A phenylalanine on a β-strand of the bacterial ferric uptake regulation protein lay against several side chains of a 63-residue minibinder, in a site built largely from strands and the loops between them.

The target sequence was: MNKRSDYINMLENNAVDPTPLREAVLMSIGEDSRPLAAAEIMAAVRSRMSINKVTLYRILDLLVGKGLVKRLSAGDRAYRYGMAKTRHHQAHPHFVCSRCGVMECLEPGLFCIDIRKFQTNSKRIIKYVDVRFEGICESCIKAQK

The binder began as: SSEFLEIELDIPAYINGQLIKAKARPVEVEVDEENLIIYLILDIKDPDGNPITVYIKIKYELQ

The two are predicted to dock like this:
């Protein structure tokens, strides 16, 4: 668990004035090991403070724009939000349950793909590769039995 | 365009450090003047035999 001062420092170091709401939003994302949907973030913040939906999305957009938070696609489902890594951060693959929608980050070495076949020759270079796993999570498999 | 979607590619992939042979197939291509995005699907199984679909998005940028 990070100290509150660590989150304040993250905000200040990225030219974001720390306000109680900005701190609370960043902390709720940083204290969870899984990427969270906006509704989950709002529930976590509301345990201590008032926040409305418009304000939450404005803070999330700010944090994403400043590189503190990543917005992660979950297919057709609502976006998830997780802590951005430093500039040498490598994208982690994510698993999404097709039954319940839970998203989990997979460890970096769990899945590796040799993308050299996809590097084209000439005018286009690979900017990024995004990998998403989809299946049925362990909890949903057990519930079927 | 549609011919790209009919081609399957053998892709070396590793799960928990174990090499698997898998075929990825292009599903969709988005192209404009500055961007090319290729979407691929790879069907695999976890160690218990449960199916997992892997969606791969490759974004290219014009040099």
């Amino acid at each position: 668990m990070n100290k509150r001062s660590d989150y304040i420092n993250m905000l200040e170091n990225n030219a974001v004035d720390p306000t109680p709401l900005r701190e609370a939003v960043l902390m709720s994302i940083g204290e969870d090991s899984r990427p969270l949907a906006a509704a989950e973030i709002m529930a976590a913040v509301r345990s201590r403070m008032s926040i409305n939906k418009v304000t939450l999305y404005r803070i999330l957009d700010l944090l994403v724009g400043k590189g503190l938070v990543k917005r992660l696609s979950a297919g057709d489902r609502a976006y998830r939000y997780g802590m951005a890594k430093t500039r040498h951060h490598q994208a982690h693959p994510h698993f999404v349950c097709s039954r319940c929608g839970v998203m989990e980050c997979l460890e970096p070495g769990l899945f590796c793909i040799d993308i050299r076949k996809f590097q084209t020759n000439s005018k286009r270079i690979i900017k990024y590769v995004d990998v998403r796993f989809e299946g049925i999570c362990e909890s949903c498999i057990k519930a079927q039995k | 365009s549609s011919e790209f979607l009919e081609i399957e590619l053998d892709i070396p992939a590793y799960i928990n450090g174990q090499l698997i042979k898998a075929k990825a197939r292009p599903v969709e291509v988005e192209v404009d003047e500055e961007n090319l995005i290729i979407y691929l699907i790879l069907d695999i199984k976890d160690p218990d035999g449960n199916p997992i679909t892997v969606y791969i998005k490759i974004k290219y940028e014009l040099q």

All structures and changes in binding described here were computed, and none was measured in the laboratory. Residues numbered up to 63 belong to the binder, and all those with higher numbers to the target.

Initially, the binder's fifth strand and C-terminus paired with the target backbone between Lys123 and Glu134, while its first strand ran alongside Leu110 to Lys117. The phenylalanine, Phe118, met binder Ile11, Leu40, Ile58 and Tyr60. Each trial modified the current lead, meaning the best design up to that point.

The first trial combined N16D and I56V. Asn16 formed a backbone hydrogen bond with target Leu110, and Ile56, in the fifth strand, grazed Ile113, Val129, Asp130 and Val131. The binder with both mutations was predicted to be a weaker hit than the starting design. Asp16 kept the bond and Val56 rested against Ile113, so the contacts did not explain the loss.

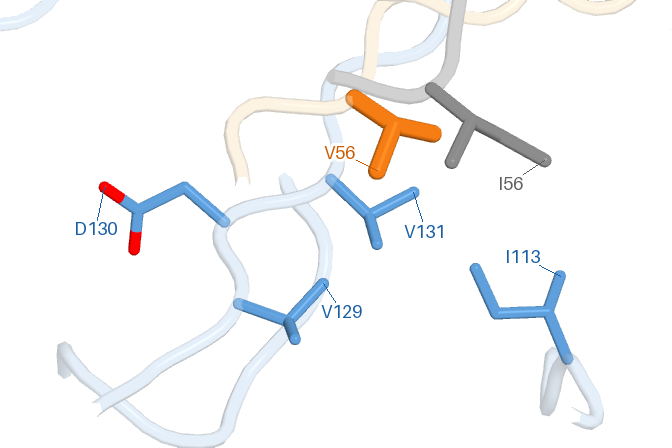
I56V beside target Ile113, Val129, Asp130 and Val131, with the old side chain gray, the new one orange and target residues blue. Throughout, dashed lines are the polar contacts of just the one model drawn; the discussion ignores those that don't recur across predictions.

Trial 2 introduced E61N in the fifth strand, where Glu61 paired with the backbone of target Ile125 and lay against Lys127. The mutation probably impaired binding, according to the prediction. Asn61 preserved both contacts, suggesting that a negative charge near the lysine had been useful.

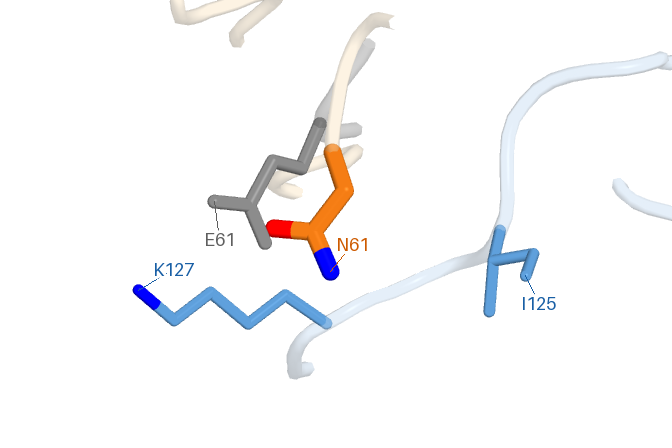
E61N with target Ile125 and Lys127.

Trial 3 paired D32F with N50T, replacing strand residues that only brushed target Arg124 and Ile141, respectively. Predicted affinity decreased with the current lead as reference. Neither new side chain engaged the target consistently, and the decline could not be assigned to either.

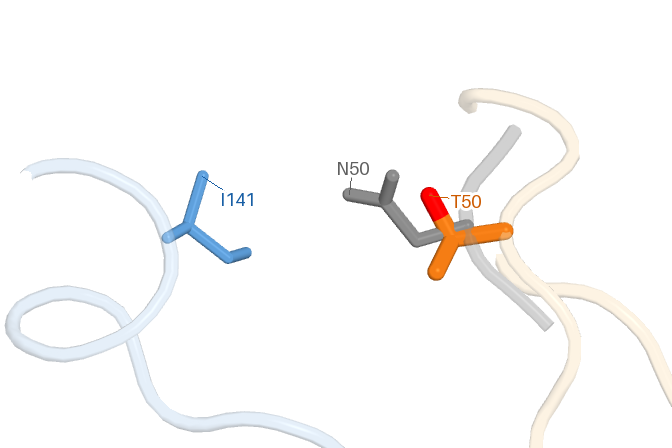
N50T with target Ile141.

Trial 4 made S2D and P12S. Ser2, in the binder's helix, had no stable target contact, while Pro12, in the first strand, touched target Asp114 and hydrogen-bonded to its backbone. With the current lead as the baseline, the pair raised predicted affinity, and both mutations were carried forward. Ser12 now paired with Cys112, displacing binder Tyr14 from that partner. Ile11 moved from Phe118 to Phe111, Ile7 reached Phe118, and Leu9 met Ile113. Proline lacks an amide hydrogen, so its removal plausibly allowed a better strand register, although a contribution from S2D was not excluded.

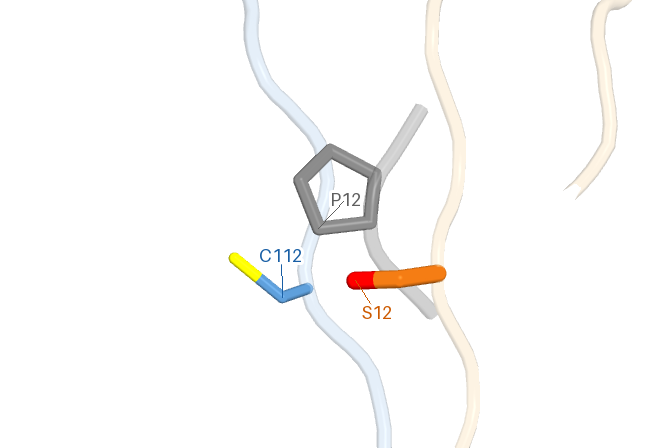
P12S with target Cys112, the old binder superimposed on the new pose.

Trial 5 combined S12Y and I56R. Ser12 paired with target Cys112, and Ile56 now sat against Ile113 and Val131. This binder was predicted to be a far weaker hit than the current lead. No reliable bound arrangement emerged. Placing arginine's charge among hydrophobic side chains was a likely cause, though the bulky tyrosine may also have interfered.

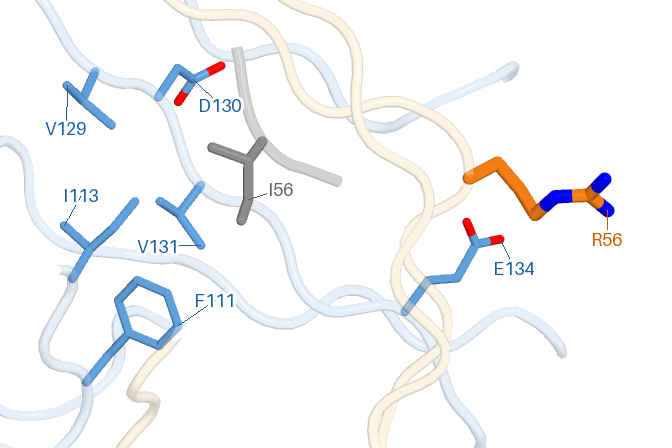
I56R placed on the earlier design's pose, with target Phe111, Ile113, Val129, Asp130, Val131 and Glu134.

In trial 6, I7K replaced a loop residue lying against target Lys117 and Phe118. It probably made little difference to modelled binding and was not retained. Lys7 left the interface, and the first strand slid back toward its original register, with Ser12 bonded to Asp114 and Tyr14 to Cys112. The return of Ile11 to Phe118 may have compensated.

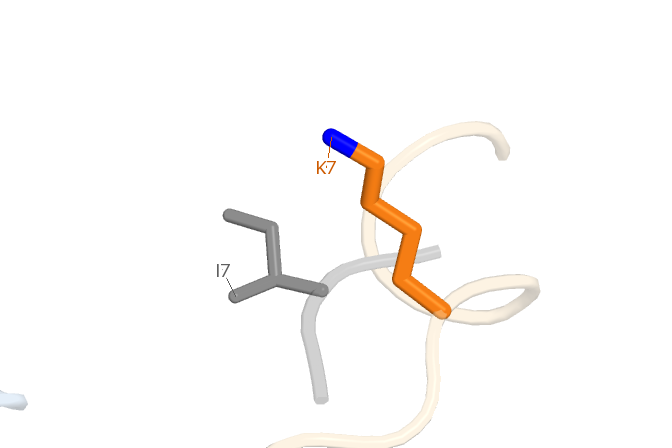
I7K, with the old binder superimposed on the new pose and no target residue near enough to draw.

Trial 7 tested L19I at a second-strand position with no persistent target contact. Predicted affinity was maintained, and the current lead stood. Ile19 also stayed clear of the target, consistent with a conservative exchange outside the interface.

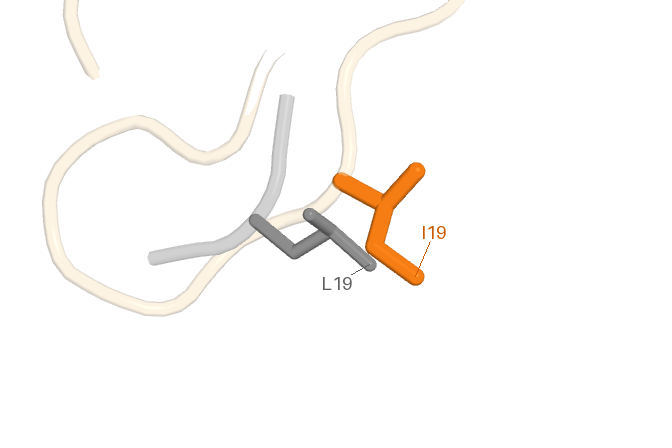
L19I, with no target residue near enough to draw.

Trial 8 joined I11K to K59E. Ile11 touched target Phe111, while Lys59 paired with the backbone of Lys127 and Tyr128 and leaned on the tyrosine. The mutations kept computed affinity near baseline and were not adopted. Lys11 lost steady contact, whereas Glu59 kept its predecessor's interactions and added a salt bridge to target Lys85. The pose shifted, taking Ile7 and Leu9 off Phe118, so electrostatic gains may have offset hydrophobic losses.

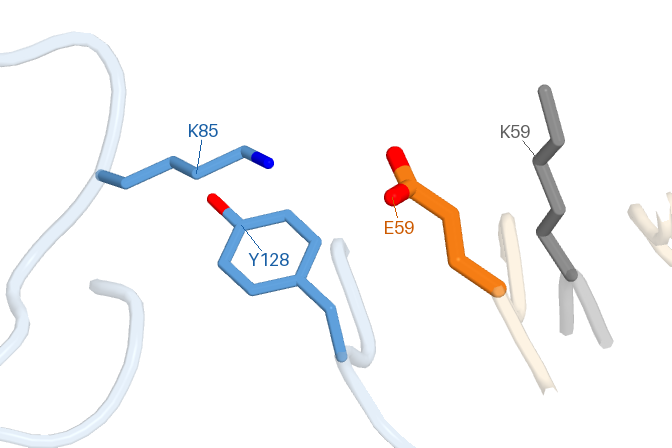
K59E with target Lys85 and Tyr128.

In trial 9, I38V shortened a fourth-strand side chain resting on target Phe118. The resulting binder was a comparable hit in the prediction, leaving the current lead in place. Val38 only skimmed the ring, and binder Asp32 lost a hydrogen bond to Arg124, suggesting that neither interaction was essential.

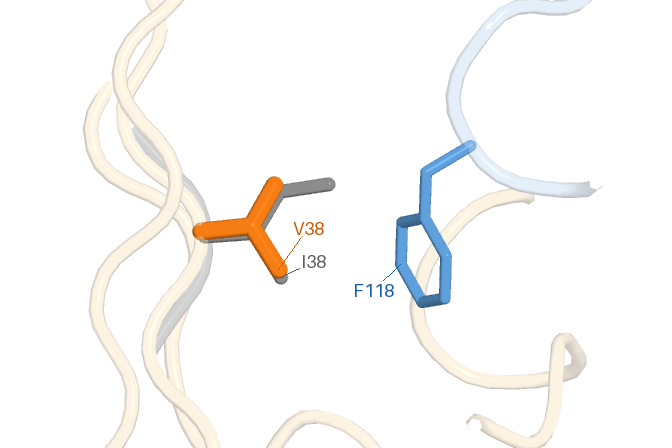
I38V with target Phe118.

Trial 10 made L62M at the end of the fifth strand, where Leu62 lay against target Lys123. Predicted binding was essentially unaffected, and the mutation was set aside. Met62 leaned on Arg124 instead, perhaps because the aliphatic stem of either basic residue offered a similar surface.

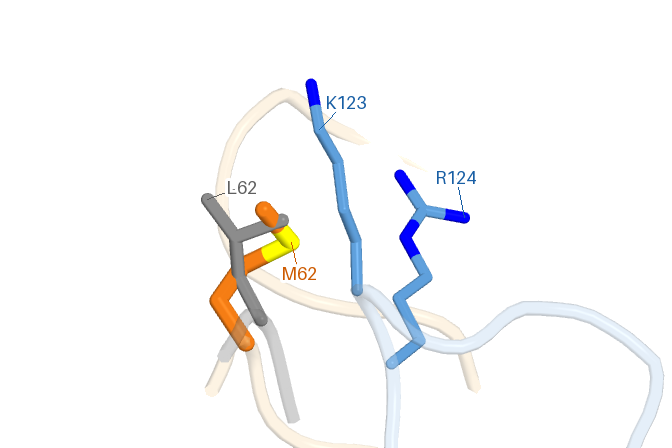
L62M with target Lys123 and Arg124.

Trial 11 combined S12K and L62E, at the positions meeting target Cys112 and Lys123, respectively. Expected affinity remained about that of the current lead, which was kept. Lys12 preserved the backbone pairing and also pressed against Cys112, while Glu62 hardly reached Lys123. Elsewhere, Glu3 gained a salt bridge to Arg124 as Leu36 lost contact with it. Position 12 apparently did not need serine specifically.

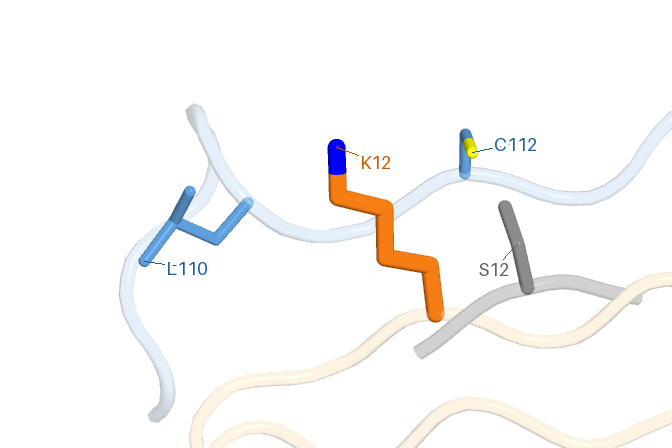
S12K with target Leu110 and Cys112.

Trial 12 introduced L36V and N50K. Leu36, in the fourth strand, rested on target Arg124, and Asn50 grazed Ile141. Against the current lead, the pair lowered predicted affinity. Lys50 made fuller contact with Ile141, but Val36 fell away from the target, Ile58 left Ile126, and Tyr60 lost its hydrogen bond to the Phe118 backbone. These losses probably outweighed the gain, though neither mutation was tested alone.

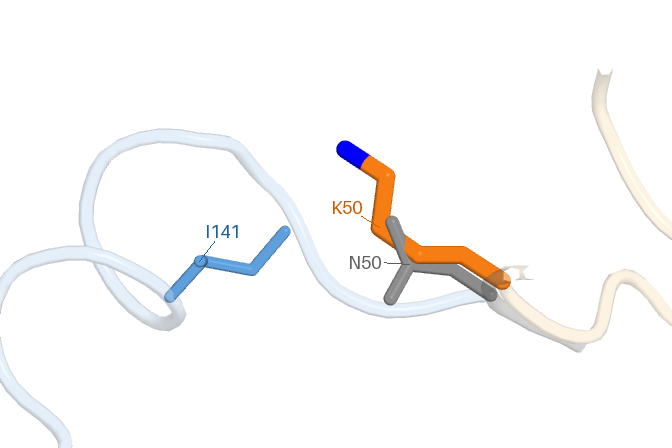
N50K with target Ile141.

Trial 13 paired L40V with V54Y. Leu40 by then touched target Phe118 only lightly, and Val54, in the fifth strand, sat on Phe133. The variant was computed to be a much weaker hit than the current lead. Val40 lost contact, Tyr54 reached to Phe95, and neighbouring Ile52 and Tyr55 no longer lay against Phe133 and Glu134, respectively. The larger ring may have disturbed this stretch, but shortening Leu40 could also have contributed.

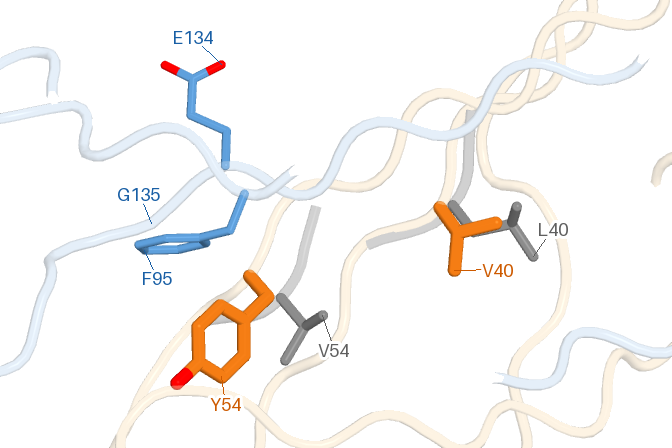
V54Y and L40V with target Phe95, Glu134 and Gly135, the old binder superimposed on the new pose.

In trial 14, Y14L altered a first-strand residue held to target Leu110 by a backbone hydrogen bond. The mutation was predicted to improve binding and entered the current lead. Leu14 kept the bond and added side-chain contact with Leu110. Ile11 and Ala13 left Phe111, Ile11 reached Phe133, and Ile15 settled against Phe95 and Leu106. Leucine probably fitted its nonpolar neighbour better than tyrosine had, letting the strand settle into this hydrophobic patch.

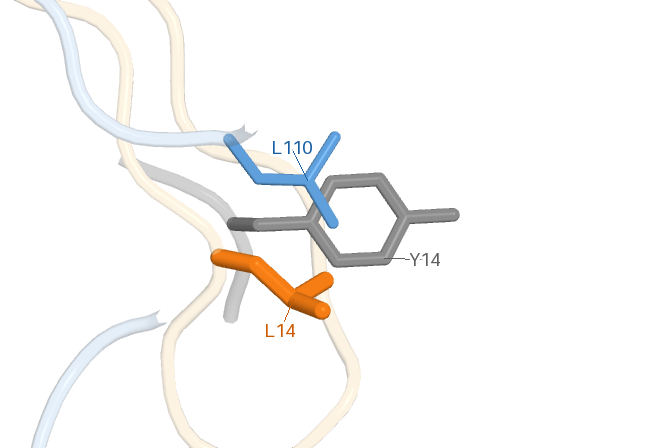
Y14L with target Leu110, the old binder superimposed on the new pose.

Trial 15 tested I15W, where Ile15 touched target Phe95, Leu106 and Phe133. Modelled affinity decreased relative to the current lead. Trp15 kept the first two partners but exchanged Phe133 for Cys137, and adjacent Asn16 lost its hydrogen bond to Glu104. The indole was possibly too large to sit as isoleucine had.

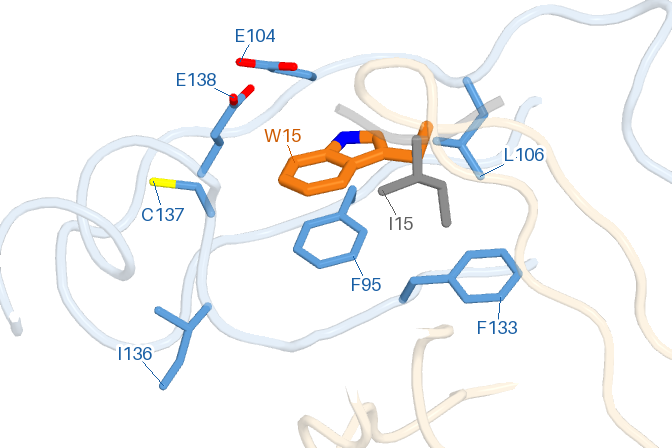
I15W with target Phe95, Glu104, Leu106, Phe133, Ile136, Cys137 and Glu138.

Trial 16 combined I15L, in that same patch, with E61F, where the glutamate met target Ile125 and Lys127. Together they lowered predicted affinity far below that of the current lead. Leu15 touched Phe111 and Phe133, and Phe61 kept the old contacts, but the pose shifted and both Phe4 and Ile7 left Phe118. A changed shape at position 15 and a lost charge at 61 may each have mattered, in keeping with the earlier single mutations.

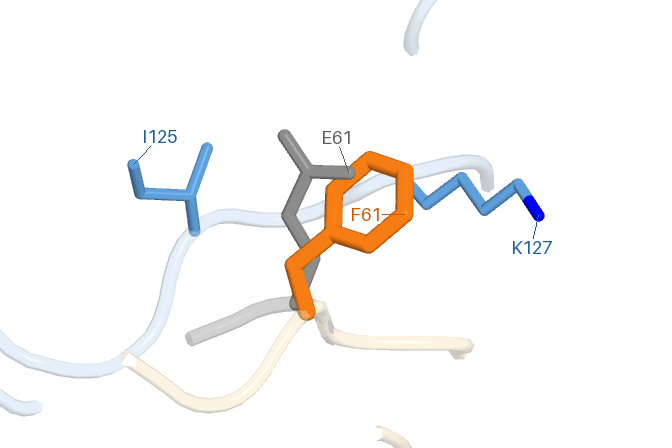
E61F with target Ile125 and Lys127.

In trial 17, I44H replaced a fourth-strand residue in marginal contact with target Phe133. The binder was predicted to be a weaker hit than the current lead. His44 made no lasting target contact, Ile11 left Phe133, and Asn16 traded Glu104 for Ile136 and Glu138. The more polar side chain may have unsettled the packing behind the interface.

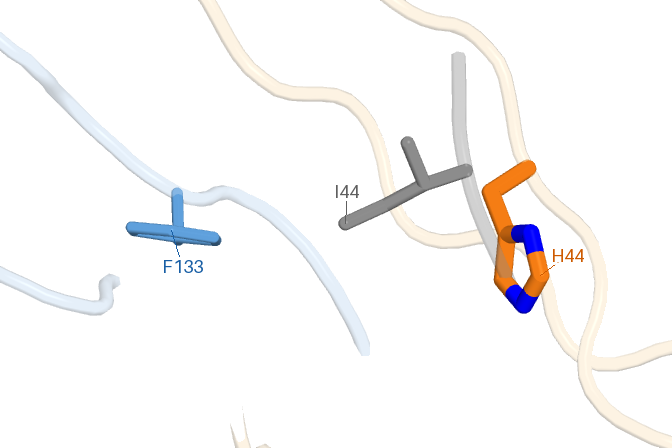
I44H with target Phe133.

Trial 18 made F4S in the binder's helix, where Phe4 lay against target Phe118. The mutation was expected to impair binding severely. Ser4 did not engage the target, and Ile7 lost Lys117, Asp10 its backbone pairing with Asp114, and Ile11 its contact with Phe133. The aromatic contact had probably anchored the N-terminal segment in a way that a small polar residue could not.

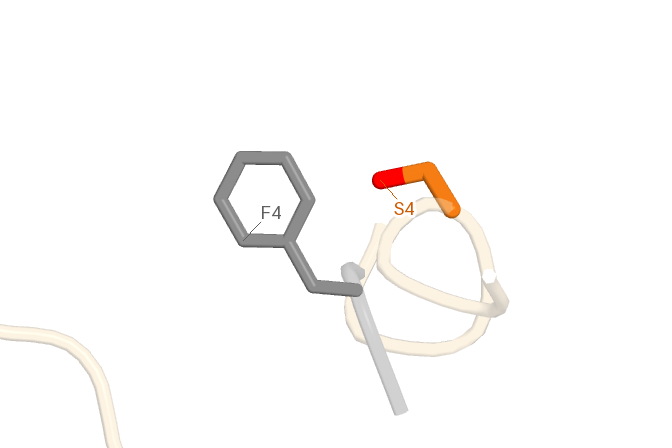
F4S, with the old binder superimposed on the new pose and no target residue near enough to draw.

Trial 19 introduced I56N at the position facing target Ile113 and Val131. Predicted affinity fell steeply with the current lead as reference. Asn56 held no steady contact, the pose shifted, and Glu33 and Leu36 both lost Arg124. Because asparagine is roughly comparable to isoleucine in size, the result pointed to a need for hydrophobicity, consistent with the variant containing I56R. The variant containing I56V hinted that nonpolar bulk mattered too.

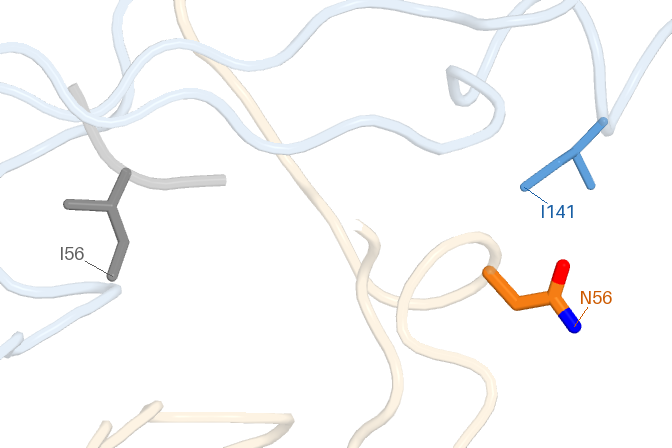
I56N with target Ile141, the old binder superimposed on the new pose.

The best design overall came from trial 14 and carried S2D, P12S and Y14L. It was predicted to bind far better than the starting design, with a confidently modelled interface.

Its sequence was: SDEFLEIELDISALINGQLIKAKARPVEVEVDEENLIIYLILDIKDPDGNPITVYIKIKYELQ

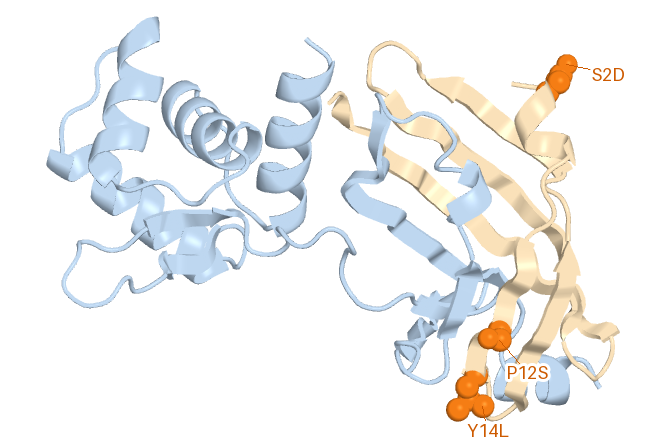
The final complex, with the target pale blue, the binder pale orange and side chains that differ from the start as orange spheres.

Taken together, the predictions favored a binder that paired its backbone with two stretches of the target and covered the nearby hydrophobic surface. Along the binder's fifth strand, this meant aliphatic side chains: Ile52 and Val54 on target Phe133, Ile56 on Ile113 and Val131, and Ile58 on Phe118, Ile126 and Val129. Tyr55 and Tyr60 added packing and hydrogen bonds, and glutamate was preferred at position 61, beside target Lys127. Toward the N-terminus, the favored design had an aromatic residue at position 4 against Phe118, a residue at 12 able to donate a backbone hydrogen bond, leucine at 14 against Leu110, and isoleucine at 15 among Phe95, Leu106 and Phe133.

Binder positions 7, 19, 38 and 62 tolerated the substitutions tried. The predictions argued most clearly against polar replacements at positions 4 and 56, and also against histidine at 44, tryptophan at 15 and loss of the charge at 61. Proline at 12 and a large ring at 54 appeared unfavorable as well, although that evidence came only from paired mutations.